Researcher: The target is the middle component of a three component ABC system from Enterobacter.

Target sequence: MTTAIEHLSTLYYSPIIHERGFLEFYTSLIPRKNDILLSYLVLPLYFNSTTNIFFRNAKNTSSIITFLNKRERLIGLENNLAQFKTLTNRCMQRLFDEGYISIDSSMSICVNEKSNVSNDRKFFSNLAKILSQNEVDVTYRLLGVKKI

Starting minibinder sequence: SELDEIIDKMVLELLKAFLAKLEPVLGDKYPEIIYDMKKVIEGYKSLSKSDKKEVRKLFKKVVKEFSKVFPEFNDILEALEELEDLDDDDN

A model of the two together, with the target as the first chain:
């Protein structure tokens, strides 16, 4: 029984189905210095239902400040960043290896080819638009994250 | 119950259908996942009723995530949602 749950959990957290979200995120992000570090925010916010709903329903006026209006959205974020770090690294590495993304001297992600990007998944594009409003270090400071 | 047996048969067919669609998607990159799905199929009927419900719940989550990326899984998701409607009468 627990073995069956473990097997299905492996599929649920599979890089093959989540790597496209990173491609959509960076496609929608306005490039900036060190934006590779924003990758670590994507999965923790995606897999938490409360924060997923906020970004999926975000409007053009939404921001990190709007996000922070409900403090419960921060609960567990830093711990979740740590938990999803390995999966994020795997997803990003697959995108690099397949040539979908590259990185420049400013540590900014360049999307080389739009392939298999879902246009109907609003979470990733909305997150990118909100995170484009600040520099990377400001974003992490506003979210209260001290270490990645 | 007779309904429980019907549900078990339907779930097994959906697990097998999912595995069949999964193999070409994964190719040779994730052989452990194919093995894992085969073990789930082999052991499903011997699970307790509560363990079967937990497996069905997680299986639906997995199928939902795959269907966001691979539309060929949509029919399995729809079938799982119909199955949940049937199971609600049995609690």
């Amino acid at each position: 029984m627990t073995t069956a749950i473990e097997h299905l959990s492996t599929l649920y957290y599979s890089p093959i189905i989540h790597e496209r979200g990173f491609l959509e995120f960076y496609t929608s992000l306005i490039p900036r210095k060190n934006d590779i570090l924003l990758s670590y925010l994507v999965l923790p916010l995606y897999f938490n239902s409360t924060t997923n709903i906020f970004f999926r329903n975000a409007k053009n006026t939404s921001s990190i400040i709007t996000f922070l209006n409900k403090r419960e959205r921060l609960i567990g974020l830093e711990n979740n960043l740590a938990q999803f770090k390995t999966l994020t690294n795997r997803c990003m590495q697959r995108l690099f290896d397949e040539g979908y993304i590259s990185i420049d001297s400013s540590m900014s992600i360049c999307v080389n080819e739009k392939s298999n990007v879902s246009n109907d998944r609003k979470f990733f594009s909305n997150l990118a638009k909100i995170l484009s409003q600040n520099e990377v270090d400001v974003t992490y400071r506003l979210l209260g994250v001290k270490k990645i | 119950s007779e309904l429980d047996e019907i549900i078990d048969k339907m779930v097994l067919e959906l697990l097998k259908a999912f595995l069949a669609k999964l193999e070409p998607v994964l190719g040779d990159k994730y052989p452990e996942i194919i093995y894992d799905m085969k073990k789930v199929i082999e052991g499903y009927k011997s699970l307790s009723k509560s363990d079967k419900k937990e497996v069905r719940k997680l299986f639906k989550k997995v199928v939902k995530e795959f269907s966001k990326v691979f539309p060929e899984f949509n029919d399995i998701l729809e079938a799982l949602e119909e199955l949940e409607d049937l199971d609600d009468d049995d609690n």

Modeller: All structures and binding effects here come from computation rather than measurement.

Researcher: The first round swaps binder Tyr30 to His, in a loop where the tyrosine rests against target Ile16. What happens?

Modeller: The swap is expected to help, and this design becomes the incumbent, the best so far. His30 still rests on target Ile16. A smaller polar side chain may fit the loop more comfortably, though the contacts don't explain the gain.

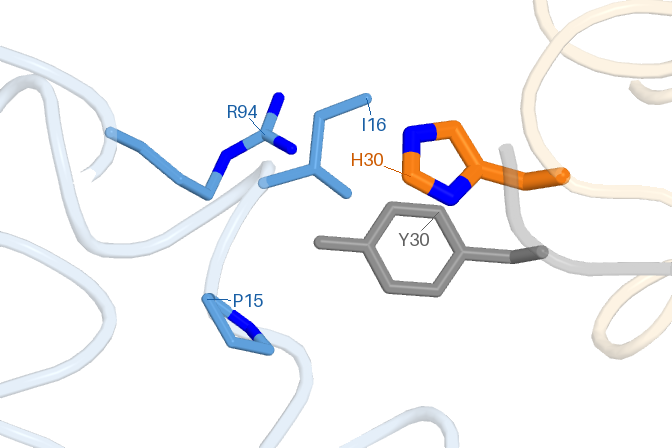
Binder Tyr30 to His, with the old side chain gray, the new one orange, and target Pro15, Ile16 and Arg94 blue. Here and below, any dashes link polar atoms that lie close in one sampled model; the description keeps to bonds found in a majority of the models.

Researcher: With that histidine lying against target Ile16, what about His30 to Asn?

Modeller: The predicted effect is neutral, so His30 stays. Asparagine only grazes target Ile16 and Arg94. Since it does about as well, close packing here may matter less than avoiding tyrosine's bulk.

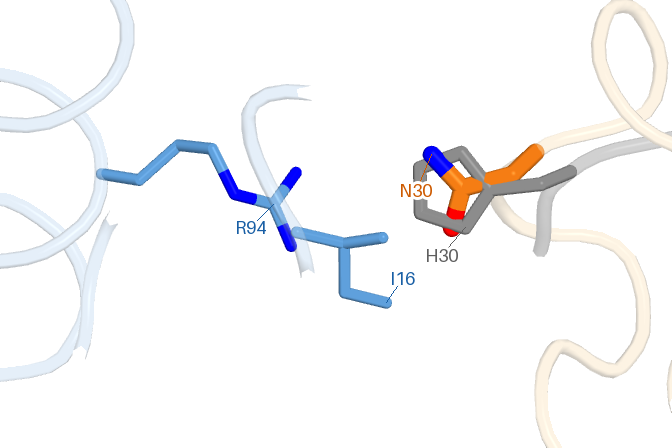
Binder His30 to Asn, beside target Ile16 and Arg94.

Researcher: In binder helix 3, Glu65 touches target Tyr12, His18 and Tyr46, and hydrogen-bonds to Tyr46. How does Glu65 to Ile fare?

Modeller: The modelled interaction gets much weaker, and Glu65 stays. Isoleucine meets target Tyr12, Ile17 and His18 but loses Tyr46. A hydrocarbon side chain cannot accept a hydrogen bond from the tyrosine hydroxyl, which probably accounts for the drop.

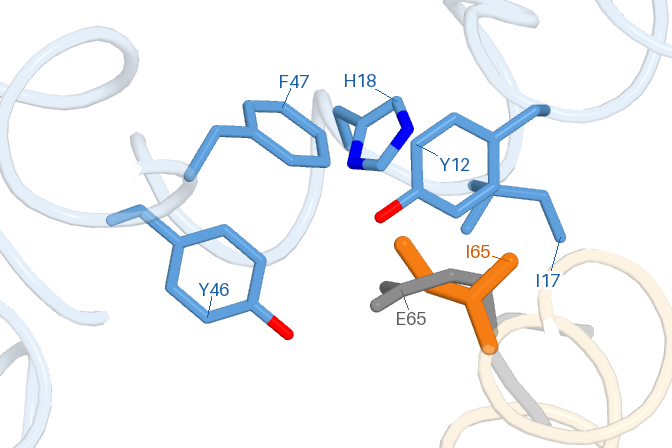
Binder Glu65 to Ile, among target Tyr12, Ile17, His18, Tyr46 and Phe47.

Researcher: Binder Leu58, also in helix 3, lies against target Ile5, Leu8 and Tyr12. What does Leu58 to Val do?

Modeller: It is predicted to diminish binding, so leucine remains. Valine keeps target Ile5 and Leu8 but seems too short to reach Tyr12. Elsewhere, binder His30, Asp36 and Val55 lose their respective contacts with target Ile16, Leu11 and Leu8, so the cost may extend beyond one side chain.

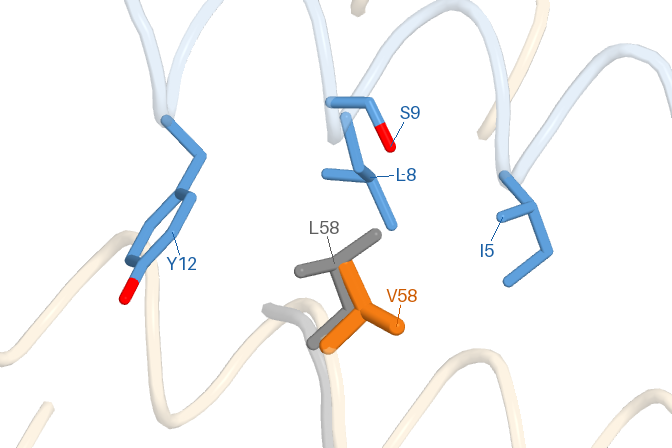
Binder Leu58 to Val, with target Ile5, Leu8, Ser9 and Tyr12.

Researcher: This round pairs binder Ile33 to Asn in helix 2 with Val62 to Met in helix 3. The isoleucine touches target Leu11, and the valine sits among target Leu8, Leu11 and Tyr12. What is the result?

Modeller: The pair is far inferior by the score and is dropped. The binder cannot be placed with confidence, so its new contacts are unknown. Asparagine may put a polar group against a greasy surface, or methionine may crowd a snug site, but neither swap can be blamed alone.

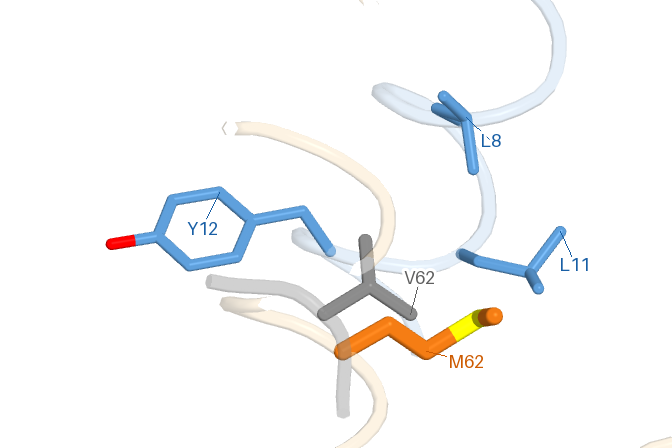
Binder Val62 to Met, with the variant overlaid on the earlier design's pose beside target Leu8, Leu11 and Tyr12.

Researcher: Back at binder Glu65, with its contacts to target Tyr12 and His18 and its hydrogen bond to Tyr46, what about Glu65 to Leu?

Modeller: That is expected to hurt badly, and the incumbent stands. Like isoleucine, leucine touches target Tyr12, Ile17 and His18 but misses Tyr46. Binder Phe66 also loses target Leu11. Two differently shaped hydrophobic residues now fare poorly, which points to the glutamate's hydrogen bond as the likely missing piece.

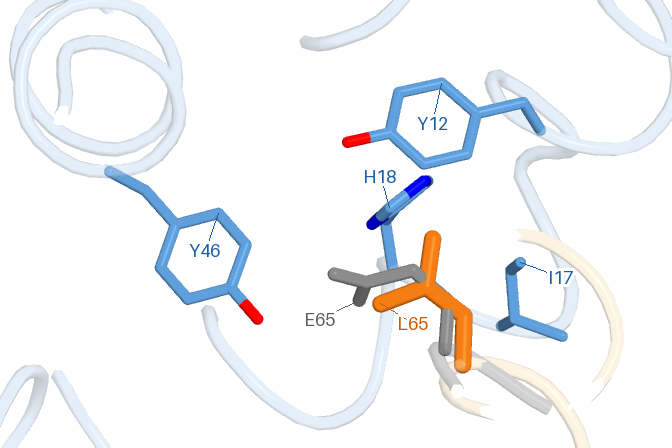
Binder Glu65 to Leu, among target Tyr12, Ile17, His18 and Tyr46.

Researcher: Phe59 in binder helix 3 leans on target Leu8. How does Phe59 to Tyr compare?

Modeller: The two are about level by the score, so Phe59 is retained. Tyrosine leans on the same leucine. The ring presumably supplies the contact, while the added hydroxyl finds no target partner.

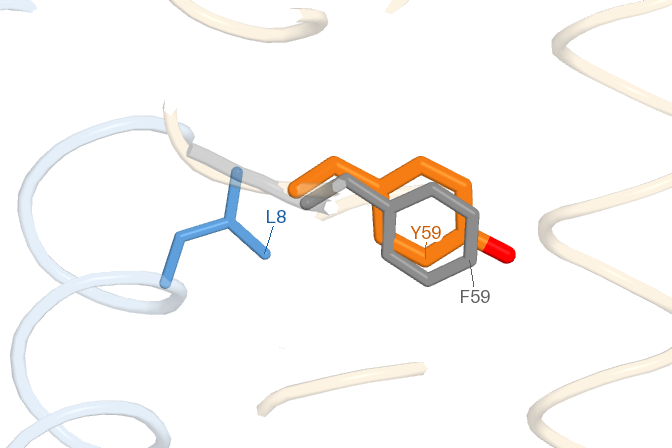
Binder Phe59 to Tyr, next to target Leu8.

Researcher: Farther along that helix, binder Val69 meets target Ile17 and Arg20. What follows from Val69 to Ile?

Modeller: The predicted effect is negative, and valine stays. Isoleucine touches the same two residues, so the contacts offer no clear cause. Its extra carbon may be awkward in a space that valine already fills.

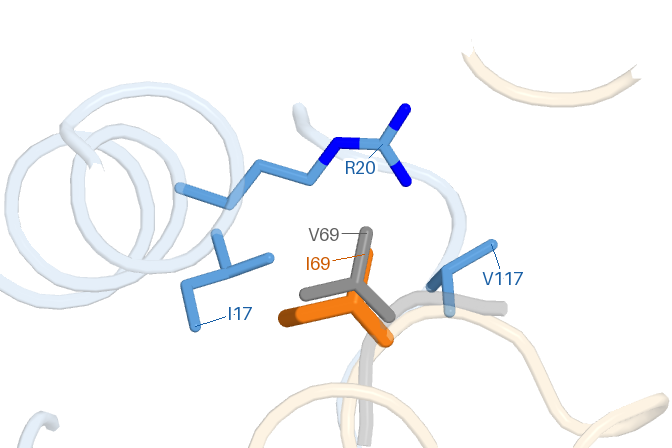
Binder Val69 to Ile, with target Ile17, Arg20 and Val117.

Researcher: Now take binder Lys39 to Thr in helix 2 together with Phe59 to Leu in helix 3. The lysine lies along target His7, and the phenylalanine against target Leu8.

Modeller: The modelled interaction gets weaker, and neither swap is kept. Thr39 has no stable target contact, while Leu59 still meets target Leu8. Binder Phe18 and Leu22 replace Asp36 and Met37 against target Leu11, binder Asp36 picks up target Thr3, and binder His30 leaves target Ile16. The smaller side chains may let the binder settle differently, but their effects can't be separated.

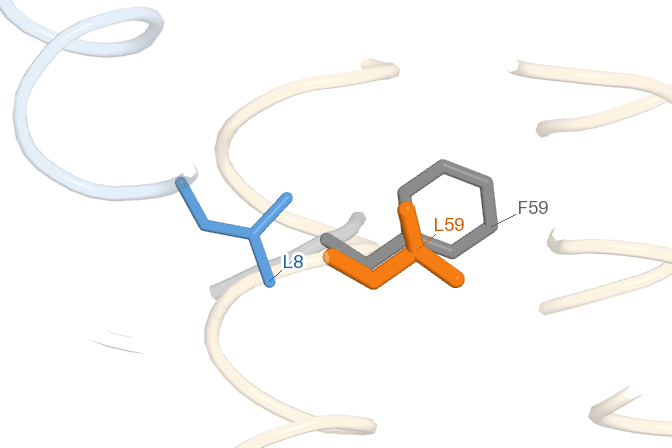
Binder Phe59 to Leu, next to target Leu8.

Researcher: Binder Leu58 still spans target Ile5, Leu8 and Tyr12. What does Leu58 to Phe give?

Modeller: Predicted binding is about unchanged, so the incumbent keeps leucine. Phenylalanine holds all three contacts and adds target Ser9. Binder Phe18 gains target Leu11, while binder Val55 loses target Leu8. Taken with the valine result, this suggests that the position needs enough reach to meet target Tyr12, and further bulk adds little.

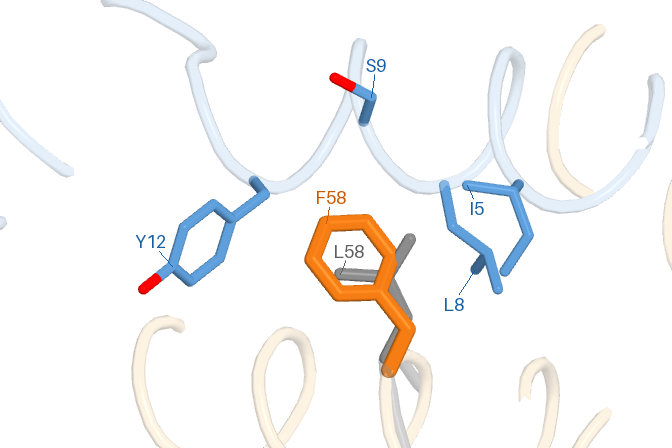
Binder Leu58 to Phe, with target Ile5, Leu8, Ser9 and Tyr12.

Researcher: Lys61 in binder helix 3 rests against target Tyr12. What about Lys61 to Phe?

Modeller: It is predicted to diminish binding sharply, so lysine stays. Phenylalanine also touches target Tyr12, leaving the loss unexplained by contacts. A flexible, positively charged lysine can lie favorably across an aromatic ring, and a rigid, neutral ring may be a poor substitute here.

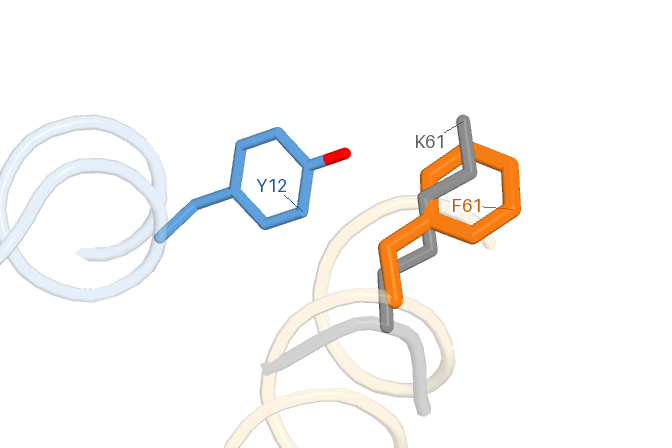
Binder Lys61 to Phe, beside target Tyr12.

Researcher: In binder helix 1, Leu26 only brushes target Ile16. How does Leu26 to Ile turn out?

Modeller: It is inferior by the score and is set aside. Ile26 sits more firmly on target Ile16, binder His30 gains a hydrogen bond to target Arg94, and binder Glu65 reaches target Ile17. However, binder Asp36, Met37 and Phe66 all lose target Leu11. Covering that leucine may be worth more than the added contacts.

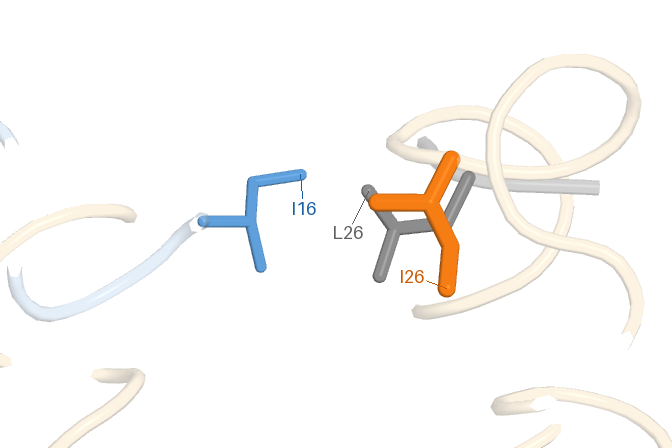
Binder Leu26 to Ile, near target Ile16.

Researcher: Phe66 in binder helix 3 contacts target Leu11 and Ile17. What happens with Phe66 to Trp?

Modeller: The modelled interaction gets stronger, and Trp66 joins His30 in the incumbent. Tryptophan keeps the contact with target Ile17 and hydrogen-bonds to the backbone of target Leu11. Its ring NH is a donor that phenylalanine lacks, so the gain plausibly comes from adding a polar anchor while staying aromatic.

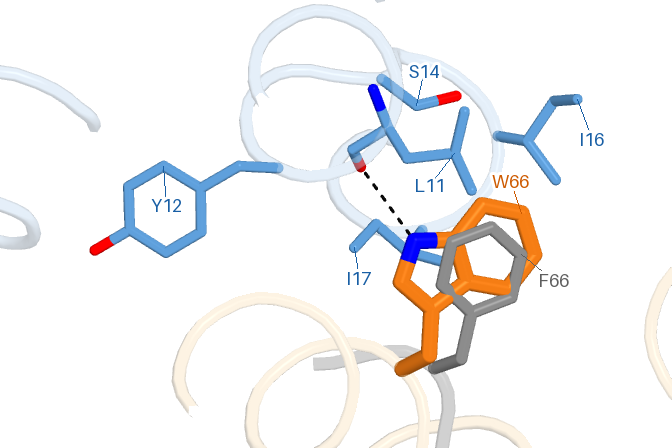
Binder Phe66 to Trp, among target Leu11, Tyr12, Ser14, Ile16 and Ile17.

Researcher: Glu54, early in binder helix 3, makes only glancing contact with target Ile5. And Glu54 to Met?

Modeller: It is expected to make little difference, and Glu54 remains. Methionine also just skims target Ile5. The position is probably too peripheral for a hydrophobic side chain to bury much surface.

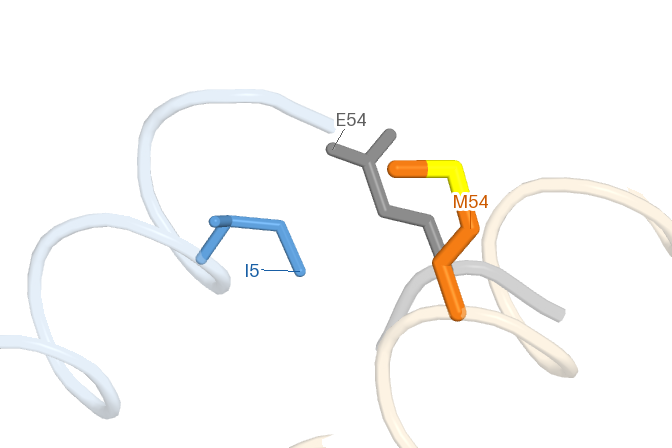
Binder Glu54 to Met, near target Ile5.

Researcher: This round combines binder Asp36 to His in helix 2 and Lys68 to Tyr in helix 3. The aspartate touches and hydrogen-bonds to target His7, and the lysine hydrogen-bonds to target Tyr46. How do they do?

Modeller: Together they are predicted to boost binding, and both enter the incumbent. His36 keeps both interactions with target His7 and also lies against Thr10 and Leu11. Tyr68 gives up the bond to target Tyr46 and rests on Arg121, while binder Val40 loses target Ala4. Histidine may cover more of the target helix, and tyrosine may suit a neighboring arginine better than a positive lysine does. Either swap, or both, could be responsible.

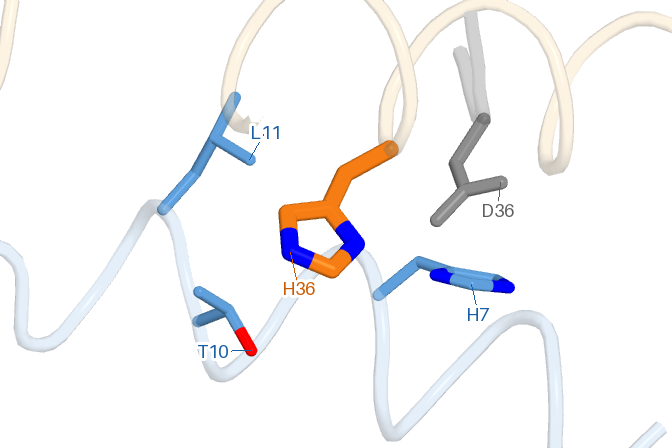
Binder Asp36 to His, with the old binder overlaid on the new pose beside target His7, Thr10 and Leu11.

Researcher: Lys39 in binder helix 2 still lies along target His7. What does Lys39 to Leu do?

Modeller: The modelled interaction holds about steady, so lysine stays. Leucine also touches target His7, suggesting that this contact relies more on a long enough carbon chain than on charge. That fits the shorter threonine losing it earlier.

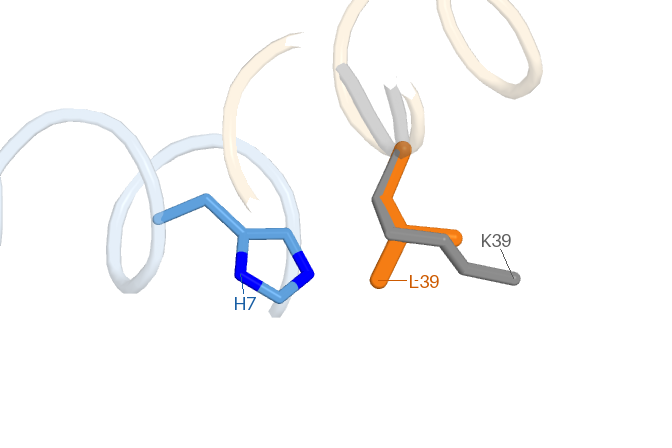
Binder Lys39 to Leu, beside target His7.

Researcher: Which design comes out best overall?

Modeller: The one carrying Tyr30 to His, Asp36 to His, Phe66 to Trp and Lys68 to Tyr. It is far superior to the start by the score, and its interface is predicted with confidence.

Final sequence: SELDEIIDKMVLELLKAFLAKLEPVLGDKHPEIIYHMKKVIEGYKSLSKSDKKEVRKLFKKVVKEWSYVFPEFNDILEALEELEDLDDDDN

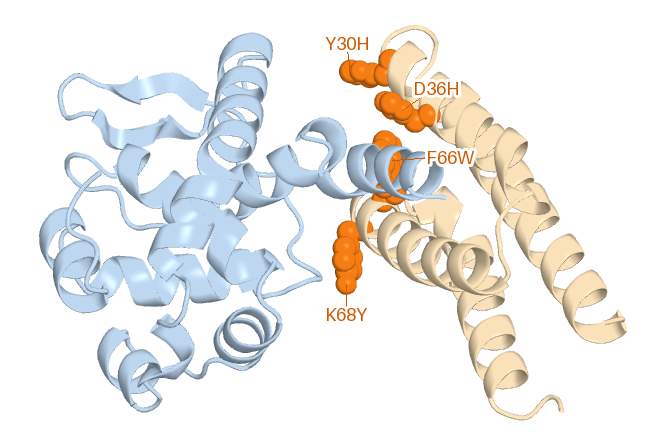
The whole final complex, with the target pale blue, the binder pale orange, and side chains that differ from the start as orange spheres.

Researcher: What does this target want from a binder?

Modeller: The predictions favor hydrophobic cover over target Ile5, Leu8, Leu11, Tyr12 and Ile17. Binder Leu58, Phe59, Val62, Trp66 and Val69 supply much of it, with Phe18, Ile33 and Met37 also closing around target Leu11. On the binder, position 58 suits leucine or phenylalanine, 59 accepts phenylalanine or tyrosine, and 69 prefers valine to isoleucine.

They also favor particular polar groups on the binder: Glu65 bonded to target Tyr46, Trp66 bonded to the backbone of target Leu11, and Lys61 against target Tyr12. Binder His36 and Tyr68 are favored as a pair, and histidine or asparagine is preferred to tyrosine at 30. Position 39 tolerates leucine, and 54 methionine.

The predictions argue against hydrophobic replacements for binder Glu65 or Lys61, shortening Leu58, and isoleucine at 26. They also disfavor Asn33 with Met62, and Thr39 with Leu59. An added contact is not expected to be enough if it comes at the price of the glutamate's hydrogen bond or the cover around target Leu11.